# Fitting a Minibinder to Cell Filamentation Protein Fic

A tyrosine stands out from a helix of cell filamentation protein Fic, offering a partner both an aromatic face and a hydrogen-bonding hydroxyl. Fic is the target here, and the binder is a 76-residue miniprotein. Every structure and effect described is a computed prediction, not a measurement.

Target sequence: MNMKGEIILYQTENGQTKIEVVLDNETVWLNQSQMVELFQTSKQNVSLHIRNVFKEGELVEGSVVKEYLTTAKDGKNYKTKYYNLDVIISIGYRVKSHRGTQFRIWATQQLCKAK

Starting binder sequence: SPIVEIELPLSDGRRVRGRVDPEVIRYALRGFRLAQRRLERARRSGDRERIEEAREYLEMAEEDLEIFLRLFGEPQ

The tyrosine is Fic Tyr93. From the binder's second helix, Tyr57, Met60, Ala61 and Asp64 gather around it, while Phe68, Leu71 and Phe72 lie along the target between Arg104 and Gln109. From the first helix, Val24 meets Fic Cys112, Tyr27 meets Fic Leu85, and Arg30 pairs with Fic Asp86.

Each design mutates the best binder so far, the incumbent, and is compared with it.

## Design 1: Tyr57Arg/Asp64Glu

The binder is modified through Tyr57Arg/Asp64Glu, and its predicted affinity falls. In the incumbent, Tyr57 hydrogen-bonds to Fic Glu58 and Ser90, while Asp64 hydrogen-bonds to Fic Tyr93 and Thr101 and forms a salt bridge with Arg104. The mutant cannot be placed reliably. Arginine may be repelled by Fic Arg94, or glutamate may overreach aspartate's partners. The starting binder stays.

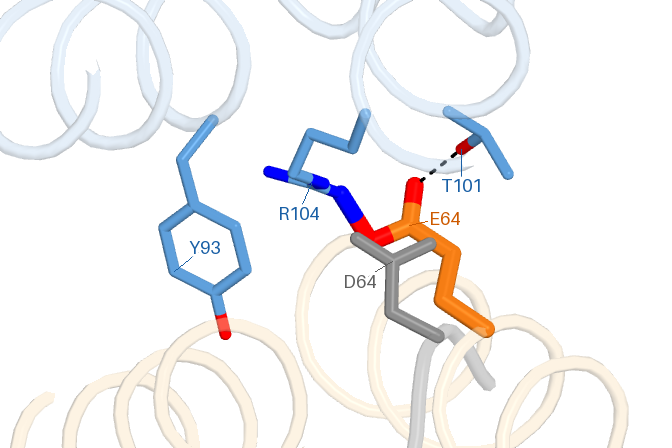
Asp64Glu near Fic Tyr93, Thr101 and Arg104, with the old side chain gray, the new one orange and target residues blue. These views use one predicted model apiece and draw its polar contacts as dashes; a bond that most other predictions lack is treated as absent in the text.

## Design 2: Leu65Ile

After Leu65Ile, predicted affinity holds about level. Neither side chain makes lasting contact with the target. Elsewhere, binder Val24, Arg26 and Asp64 lose contacts with Fic Cys112, Glu26 and Thr101, respectively, at no evident cost. The mutation is not kept.

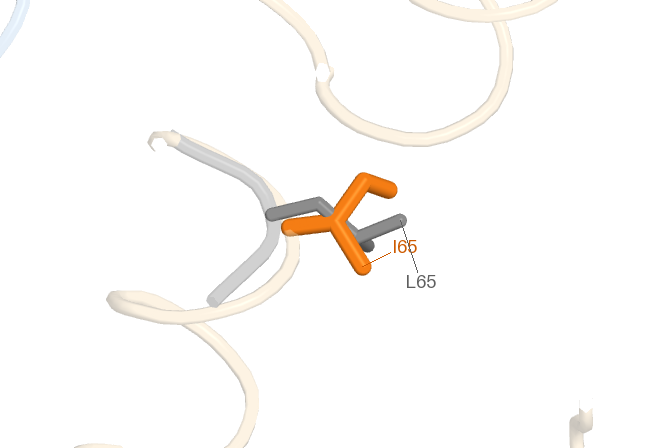
Leu65Ile, with no target residue near enough to draw.

## Design 3: Val24Leu/Ile67Leu

Per the model, Val24Leu/Ile67Leu probably enhances recognition of Fic. Binder residue 24 still rests on Fic Cys112, and residue 67 still only grazes Fic Thr101 and Ile105. Binder Glu23 gains a salt bridge to Fic Lys115, while Phe68 leaves Fic Thr108. A subtle resettling of the helices may be responsible, but neither mutation can be credited alone. Both enter the incumbent.

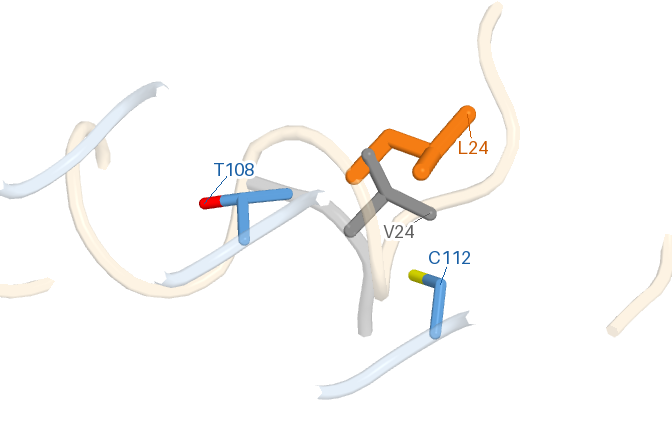
Val24Leu beside Fic Thr108 and Cys112.

## Design 4: Arg30Trp/Asp64Met

The computed verdict on Arg30Trp/Asp64Met is greatly reduced binding. No dependable arrangement of the complex emerges. Neutral side chains cannot reproduce the salt bridges from binder Arg30 to Fic Asp86 and from binder Asp64 to Fic Arg104, and either loss could matter. The incumbent stands.

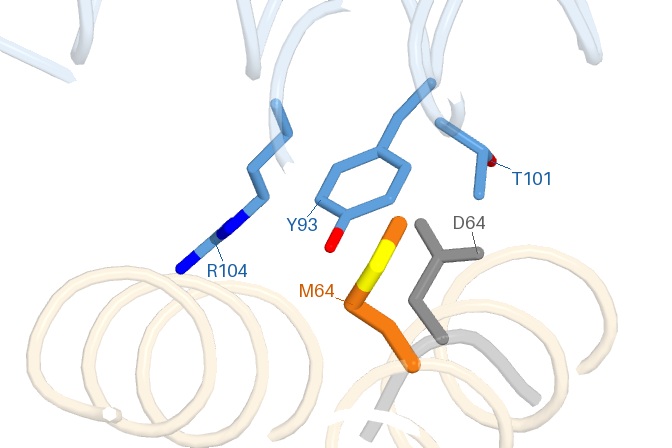
Asp64Met with Fic Tyr93, Thr101 and Arg104.

## Design 5: Ala28Val/Tyr57Pro

It is through Ala28Val/Tyr57Pro that the binder changes next, and its predicted affinity rises sharply. Binder Val28 brushes Fic Ile89, Tyr93 and Arg104, where alanine has no stable contact. Pro57 gives up tyrosine's hydrogen bonds but still lies against Fic Tyr93 and Arg94. Binder Glu56 and Met60 gain packing against Fic Lys96 and His98, respectively.

Valine may fill a gap, or compact proline may let the second helix settle differently; their contributions cannot be separated. Both are carried forward.

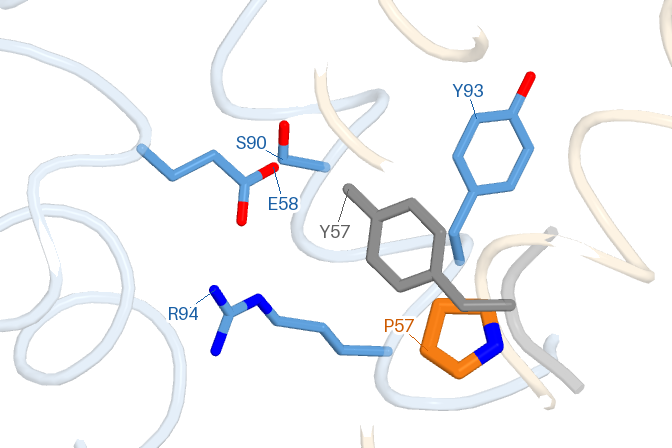
Tyr57Pro among Fic Glu58, Ser90, Tyr93 and Arg94.

## Design 6: Leu34Tyr/Asp64Val

As a result of Leu34Tyr/Asp64Val, predicted affinity decreases steeply. Binder Leu34 sits against Fic Glu58 and Leu59, where tyrosine may be too bulky, and valine lacks the carboxylate that Asp64 uses for polar bonds. With the mutant's placement uncertain, both explanations are conjecture. Neither mutation is retained.

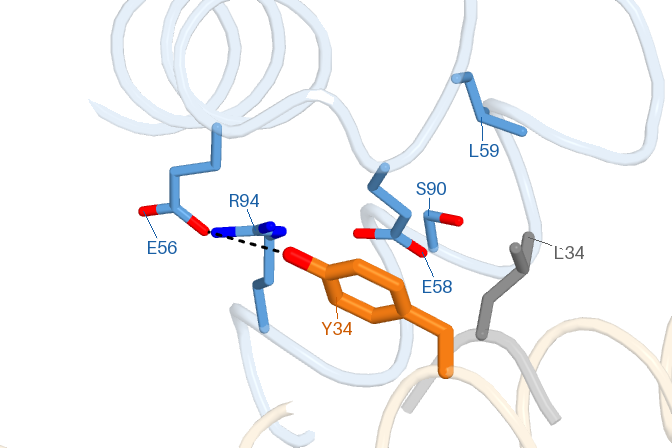
Leu34Tyr with Fic Glu56, Glu58, Leu59, Ser90 and Arg94.

## Design 7: Phe72Ala

Per the model, Phe72Ala probably impairs recognition severely. The incumbent's ring covers Fic Thr108 and Gln109, and without it no convincing complex is found. A methyl group presumably buries too little surface or gives the binder's own fold too little support. Phe72 stays.

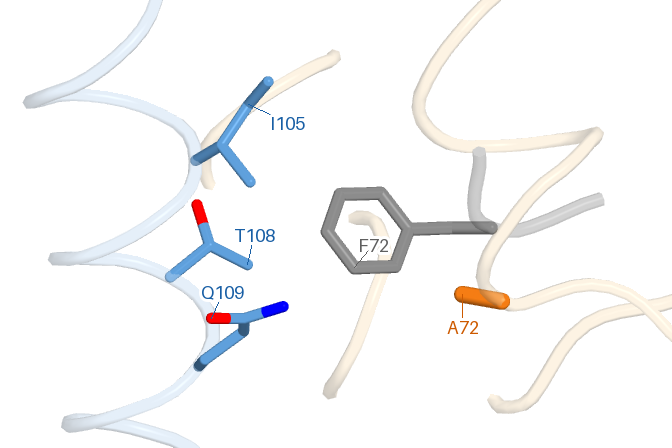
Phe72Ala opposite Fic Ile105, Thr108 and Gln109.

## Design 8: Glu23Asp/Pro57Arg

The verdict on Glu23Asp/Pro57Arg is much weaker predicted binding. Binder Asp23 preserves the salt bridge to Fic Lys115. Arg57 still contacts Fic Tyr93 and Arg94 but brings positive charge close to the latter, and binder Arg38, Glu56 and Met60 each lose packing nearby. Repulsion is a plausible cause, though Glu23Asp may contribute. The pair is discarded.

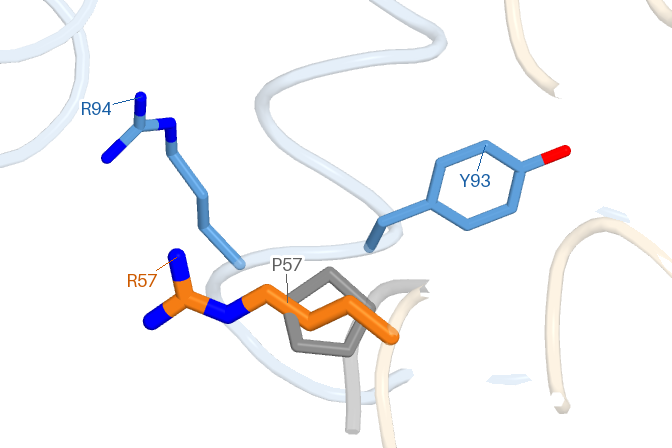
Pro57Arg next to Fic Tyr93 and Arg94.

## Design 9: Arg38Glu

The binder is altered through Arg38Glu, and its modelled affinity falls sharply. Binder Arg38 forms a salt bridge with Fic Glu56 and leans on Fic Arg94 despite their like charges. Glutamate holds neither and may be repelled by Fic Glu56. Binder Arg30 gains a bridge to Fic Glu58, but Glu23 loses its bridge to Fic Lys115, suggesting that the first helix shifts. Arg38 remains.

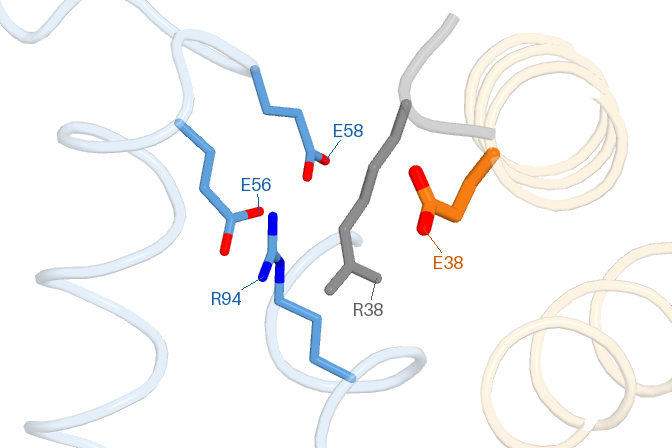
Arg38Glu with Fic Glu56, Glu58 and Arg94.

## Design 10: Ala61Val

As a result of Ala61Val, expected affinity decreases greatly. Both side chains touch Fic Tyr93. Binder Tyr27 loses a hydrogen bond to the backbone of Fic Glu26, while Tyr27 and Asp64 gain some packing. These changes hardly explain so large an effect; perhaps branched valine crowds the target's tyrosine or suits the helix poorly. Alanine is retained.

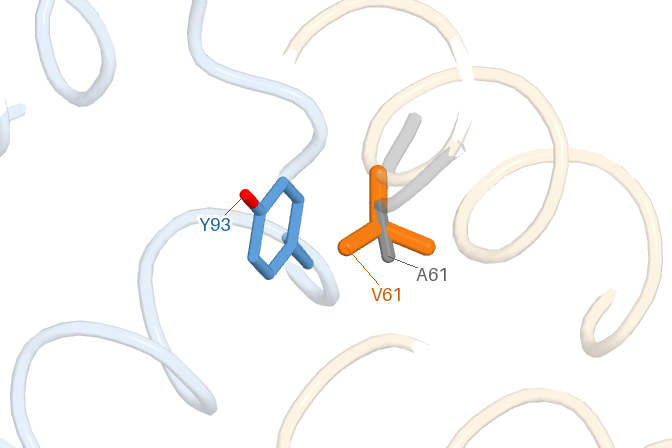
Ala61Val against Fic Tyr93.

## Design 11: Arg41Thr/Phe68Tyr

Per the model, Arg41Thr/Phe68Tyr probably impairs recognition. Binder Tyr68 adds hydrogen bonds to Fic Thr108 and the backbone of Arg104 and Ile105, but loses phenylalanine's packing against Arg104. Thr41 gives up arginine's faint contact with Fic Glu56, Gly57 and Glu58. Burying a hydroxyl may cost more than its bonds repay, or the acidic patch may favor arginine. The incumbent is unchanged.

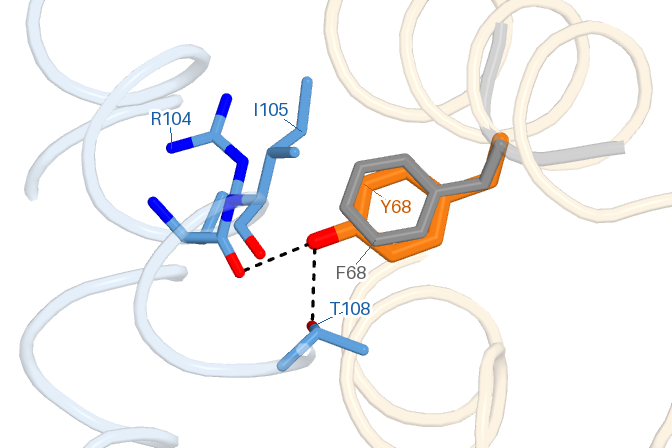
Phe68Tyr alongside Fic Arg104, Ile105 and Thr108.

## Design 12: Arg38Asn/Glu56Gln

The modelled verdict on Arg38Asn/Glu56Gln is greatly reduced binding. Binder Asn38 no longer engages Fic Glu56 or Arg94, and binder Gln56 touches Fic Lys96 without the former charge pairing. Lost salt bridges are a likely cause, in unknown shares. Both mutations are dropped.

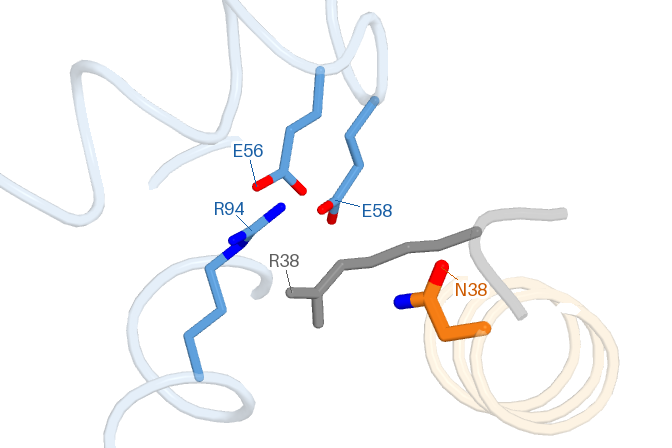
Arg38Asn with Fic Glu56, Glu58 and Arg94.

## Design 13: Gly31Arg/Phe72Trp

The binder is modified through Gly31Arg/Phe72Trp, and its predicted affinity plummets. Binder Gly31 skims Fic Ile89 and Tyr93, possibly leaving no room for arginine, and tryptophan may overfill the place of Phe72 against Fic Thr108 and Gln109. The mutant complex is too uncertain to test either idea, and the incumbent stays.

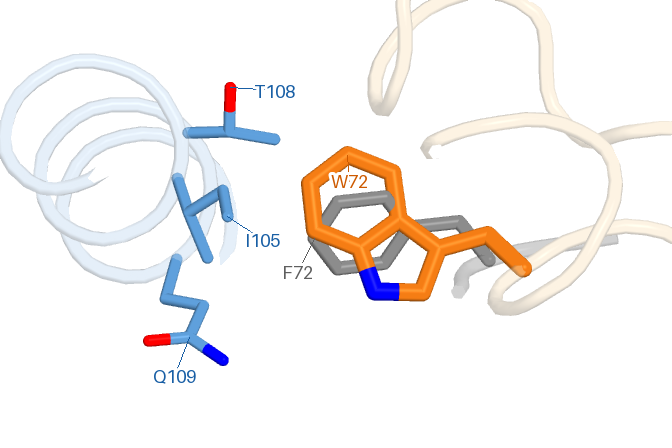
Phe72Trp, with the variant superimposed on the earlier design's pose, near Fic Ile105, Thr108 and Gln109.

## Design 14: Leu24Glu/Asp64His

As a result of Leu24Glu/Asp64His, computed affinity decreases sharply. Glutamate puts a charge at the nonpolar contact with Fic Cys112, and histidine removes the negative charge facing Fic Arg104. Either could explain why the binder finds no well-defined position. Neither is kept.

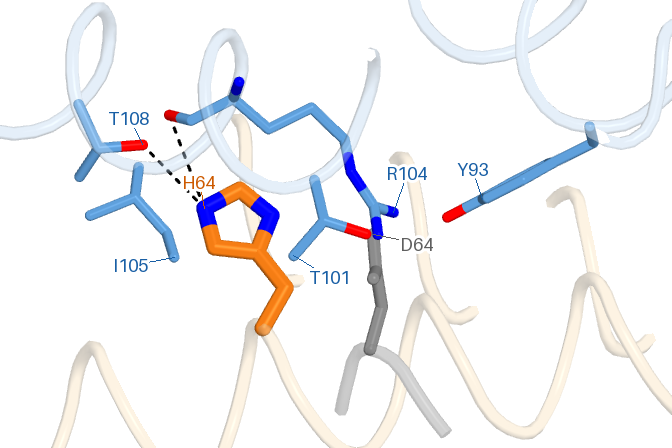
Asp64His among Fic Tyr93, Thr101, Arg104, Ile105 and Thr108.

## Design 15: Pro57Tyr/Asp64Leu

Per the model, Pro57Tyr/Asp64Leu probably impairs recognition greatly. No trustworthy bound arrangement appears. Tyr57 fits against Fic Tyr93 and Arg94 in the starting binder, so suspicion falls more on leucine, which resembles aspartate in shape but cannot make its polar bonds. The reversion may cost something too, and the pair is set aside.

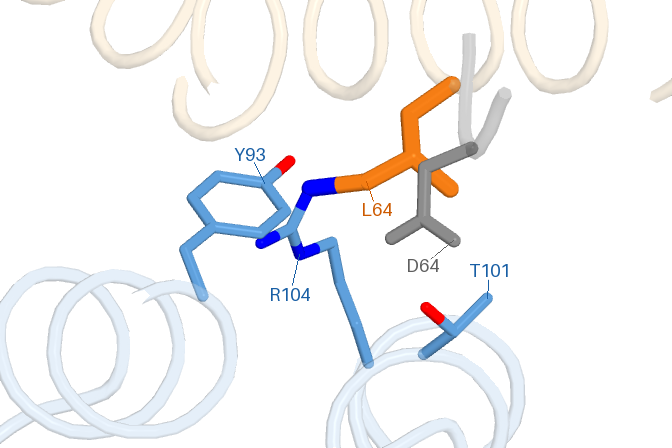
Asp64Leu facing Fic Tyr93, Thr101 and Arg104.

## Design 16: Asp64Lys

The verdict on Asp64Lys is far weaker predicted binding. This lone mutation isolates the binder residue that bonds to Fic Tyr93, Thr101 and Arg104. The mutant's contacts cannot be read with confidence, but lysine presumably turns attraction to Arg104 into repulsion. Asp64 remains.

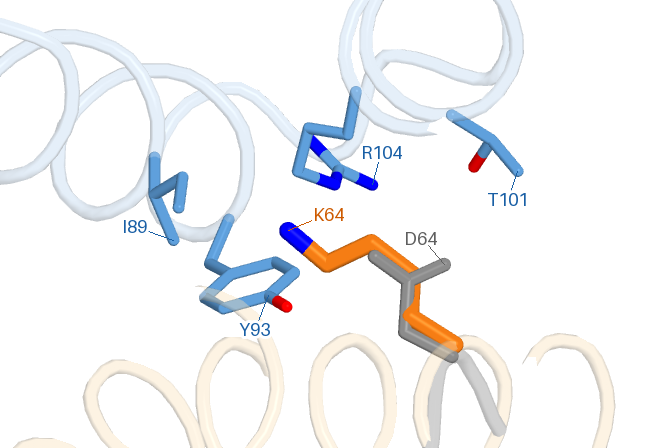
Asp64Lys, with the variant overlaid on the earlier design's pose, near Fic Ile89, Tyr93, Thr101 and Arg104.

## Design 17: Arg38Trp/Met60Trp

It is through Arg38Trp/Met60Trp that the binder is altered, and its expected affinity falls steeply. Binder Trp38 still touches Fic Arg94 but cannot form a salt bridge with Fic Glu56. Trp60 keeps methionine's contacts with Fic Lys96 and His98 while losing Tyr93 and Ser97, perhaps because a rigid ring follows this surface poorly. The incumbent stands.

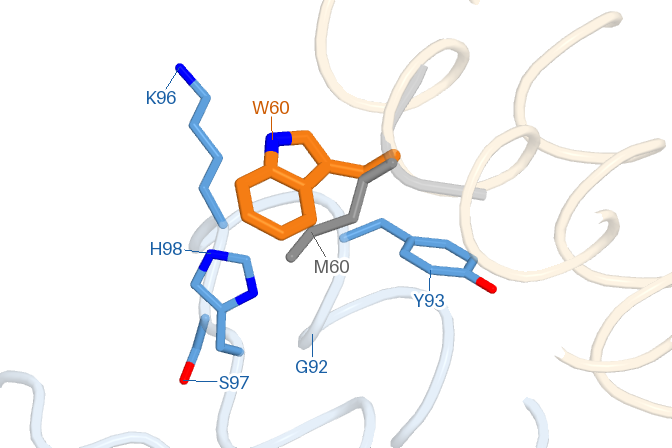
Met60Trp with Fic Gly92, Tyr93, Lys96, Ser97 and His98.

## Design 18: Leu65Ile

As a result of Leu65Ile, predicted affinity increases. Binder residue 65 again has no persistent contact with Fic. Binder Asp64 loses its hydrogen bond to Fic Thr101 and Phe72 its packing against Fic Thr108, so the contacts do not explain the gain. The same mutation is neutral in design 2, suggesting an indirect effect that depends on the mutations adopted since. It joins the incumbent.

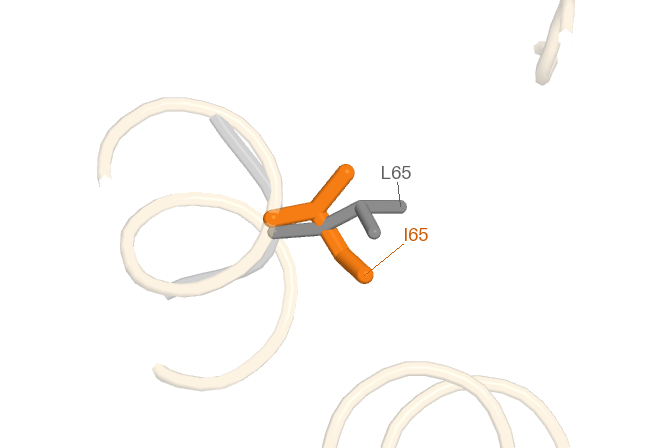
Leu65Ile, with no Fic residue close enough to show.

## The resulting binder

Design 18 is the best overall. It carries Val24Leu/Ala28Val/Tyr57Pro/Leu65Ile/Ile67Leu, has a confidently modelled interface, and is predicted to bind far better than the start.

Final sequence: SPIVEIELPLSDGRRVRGRVDPELIRYVLRGFRLAQRRLERARRSGDRERIEEAREPLEMAEEDIELFLRLFGEPQ

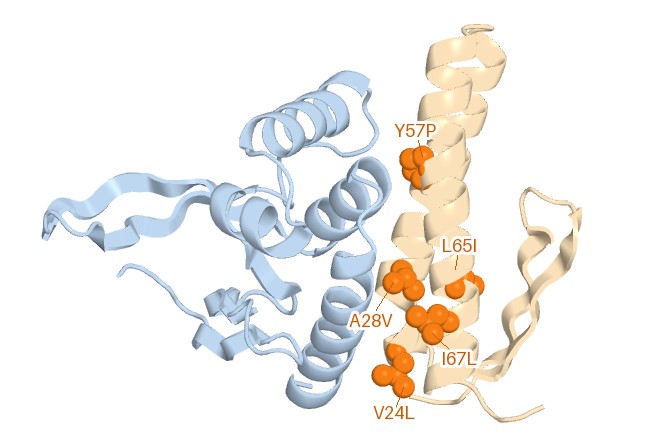
The whole final complex, with Fic pale blue, the binder pale orange and side chains that differ from the start as orange spheres.

## What Fic wants from a binder

The predictions favor a close fit around Fic Tyr93, supplied by a small Ala61, a flexible Met60 and an Asp64 that hydrogen-bonds to the tyrosine while pairing with Fic Arg104. Every design replacing that aspartate fares worse, even with glutamate, although only lysine is tested alone.

Along the target helix bearing Ile105, the preferred binder offers nonpolar Leu24, Phe68, Leu71 and Phe72. Around these, binder Glu23, Arg30, Arg38 and Glu56 complement Fic Lys115, Asp86, Glu56 and Lys96, respectively, with the clearest evidence for Arg38. Binder Val28 and Pro57 are favored as a pair, as are Leu24 and Leu67, and Ile65 helps in their company.

The predictions argue against reversing the charge at binder position 38 or 64, enlarging Ala61 to valine, or trimming Phe72 to alanine. More tentatively, since the mutations come in pairs, they disfavor arginine at 31 or 57, tryptophan at 60 or 72, and tyrosine at 68, despite its added hydrogen bonds.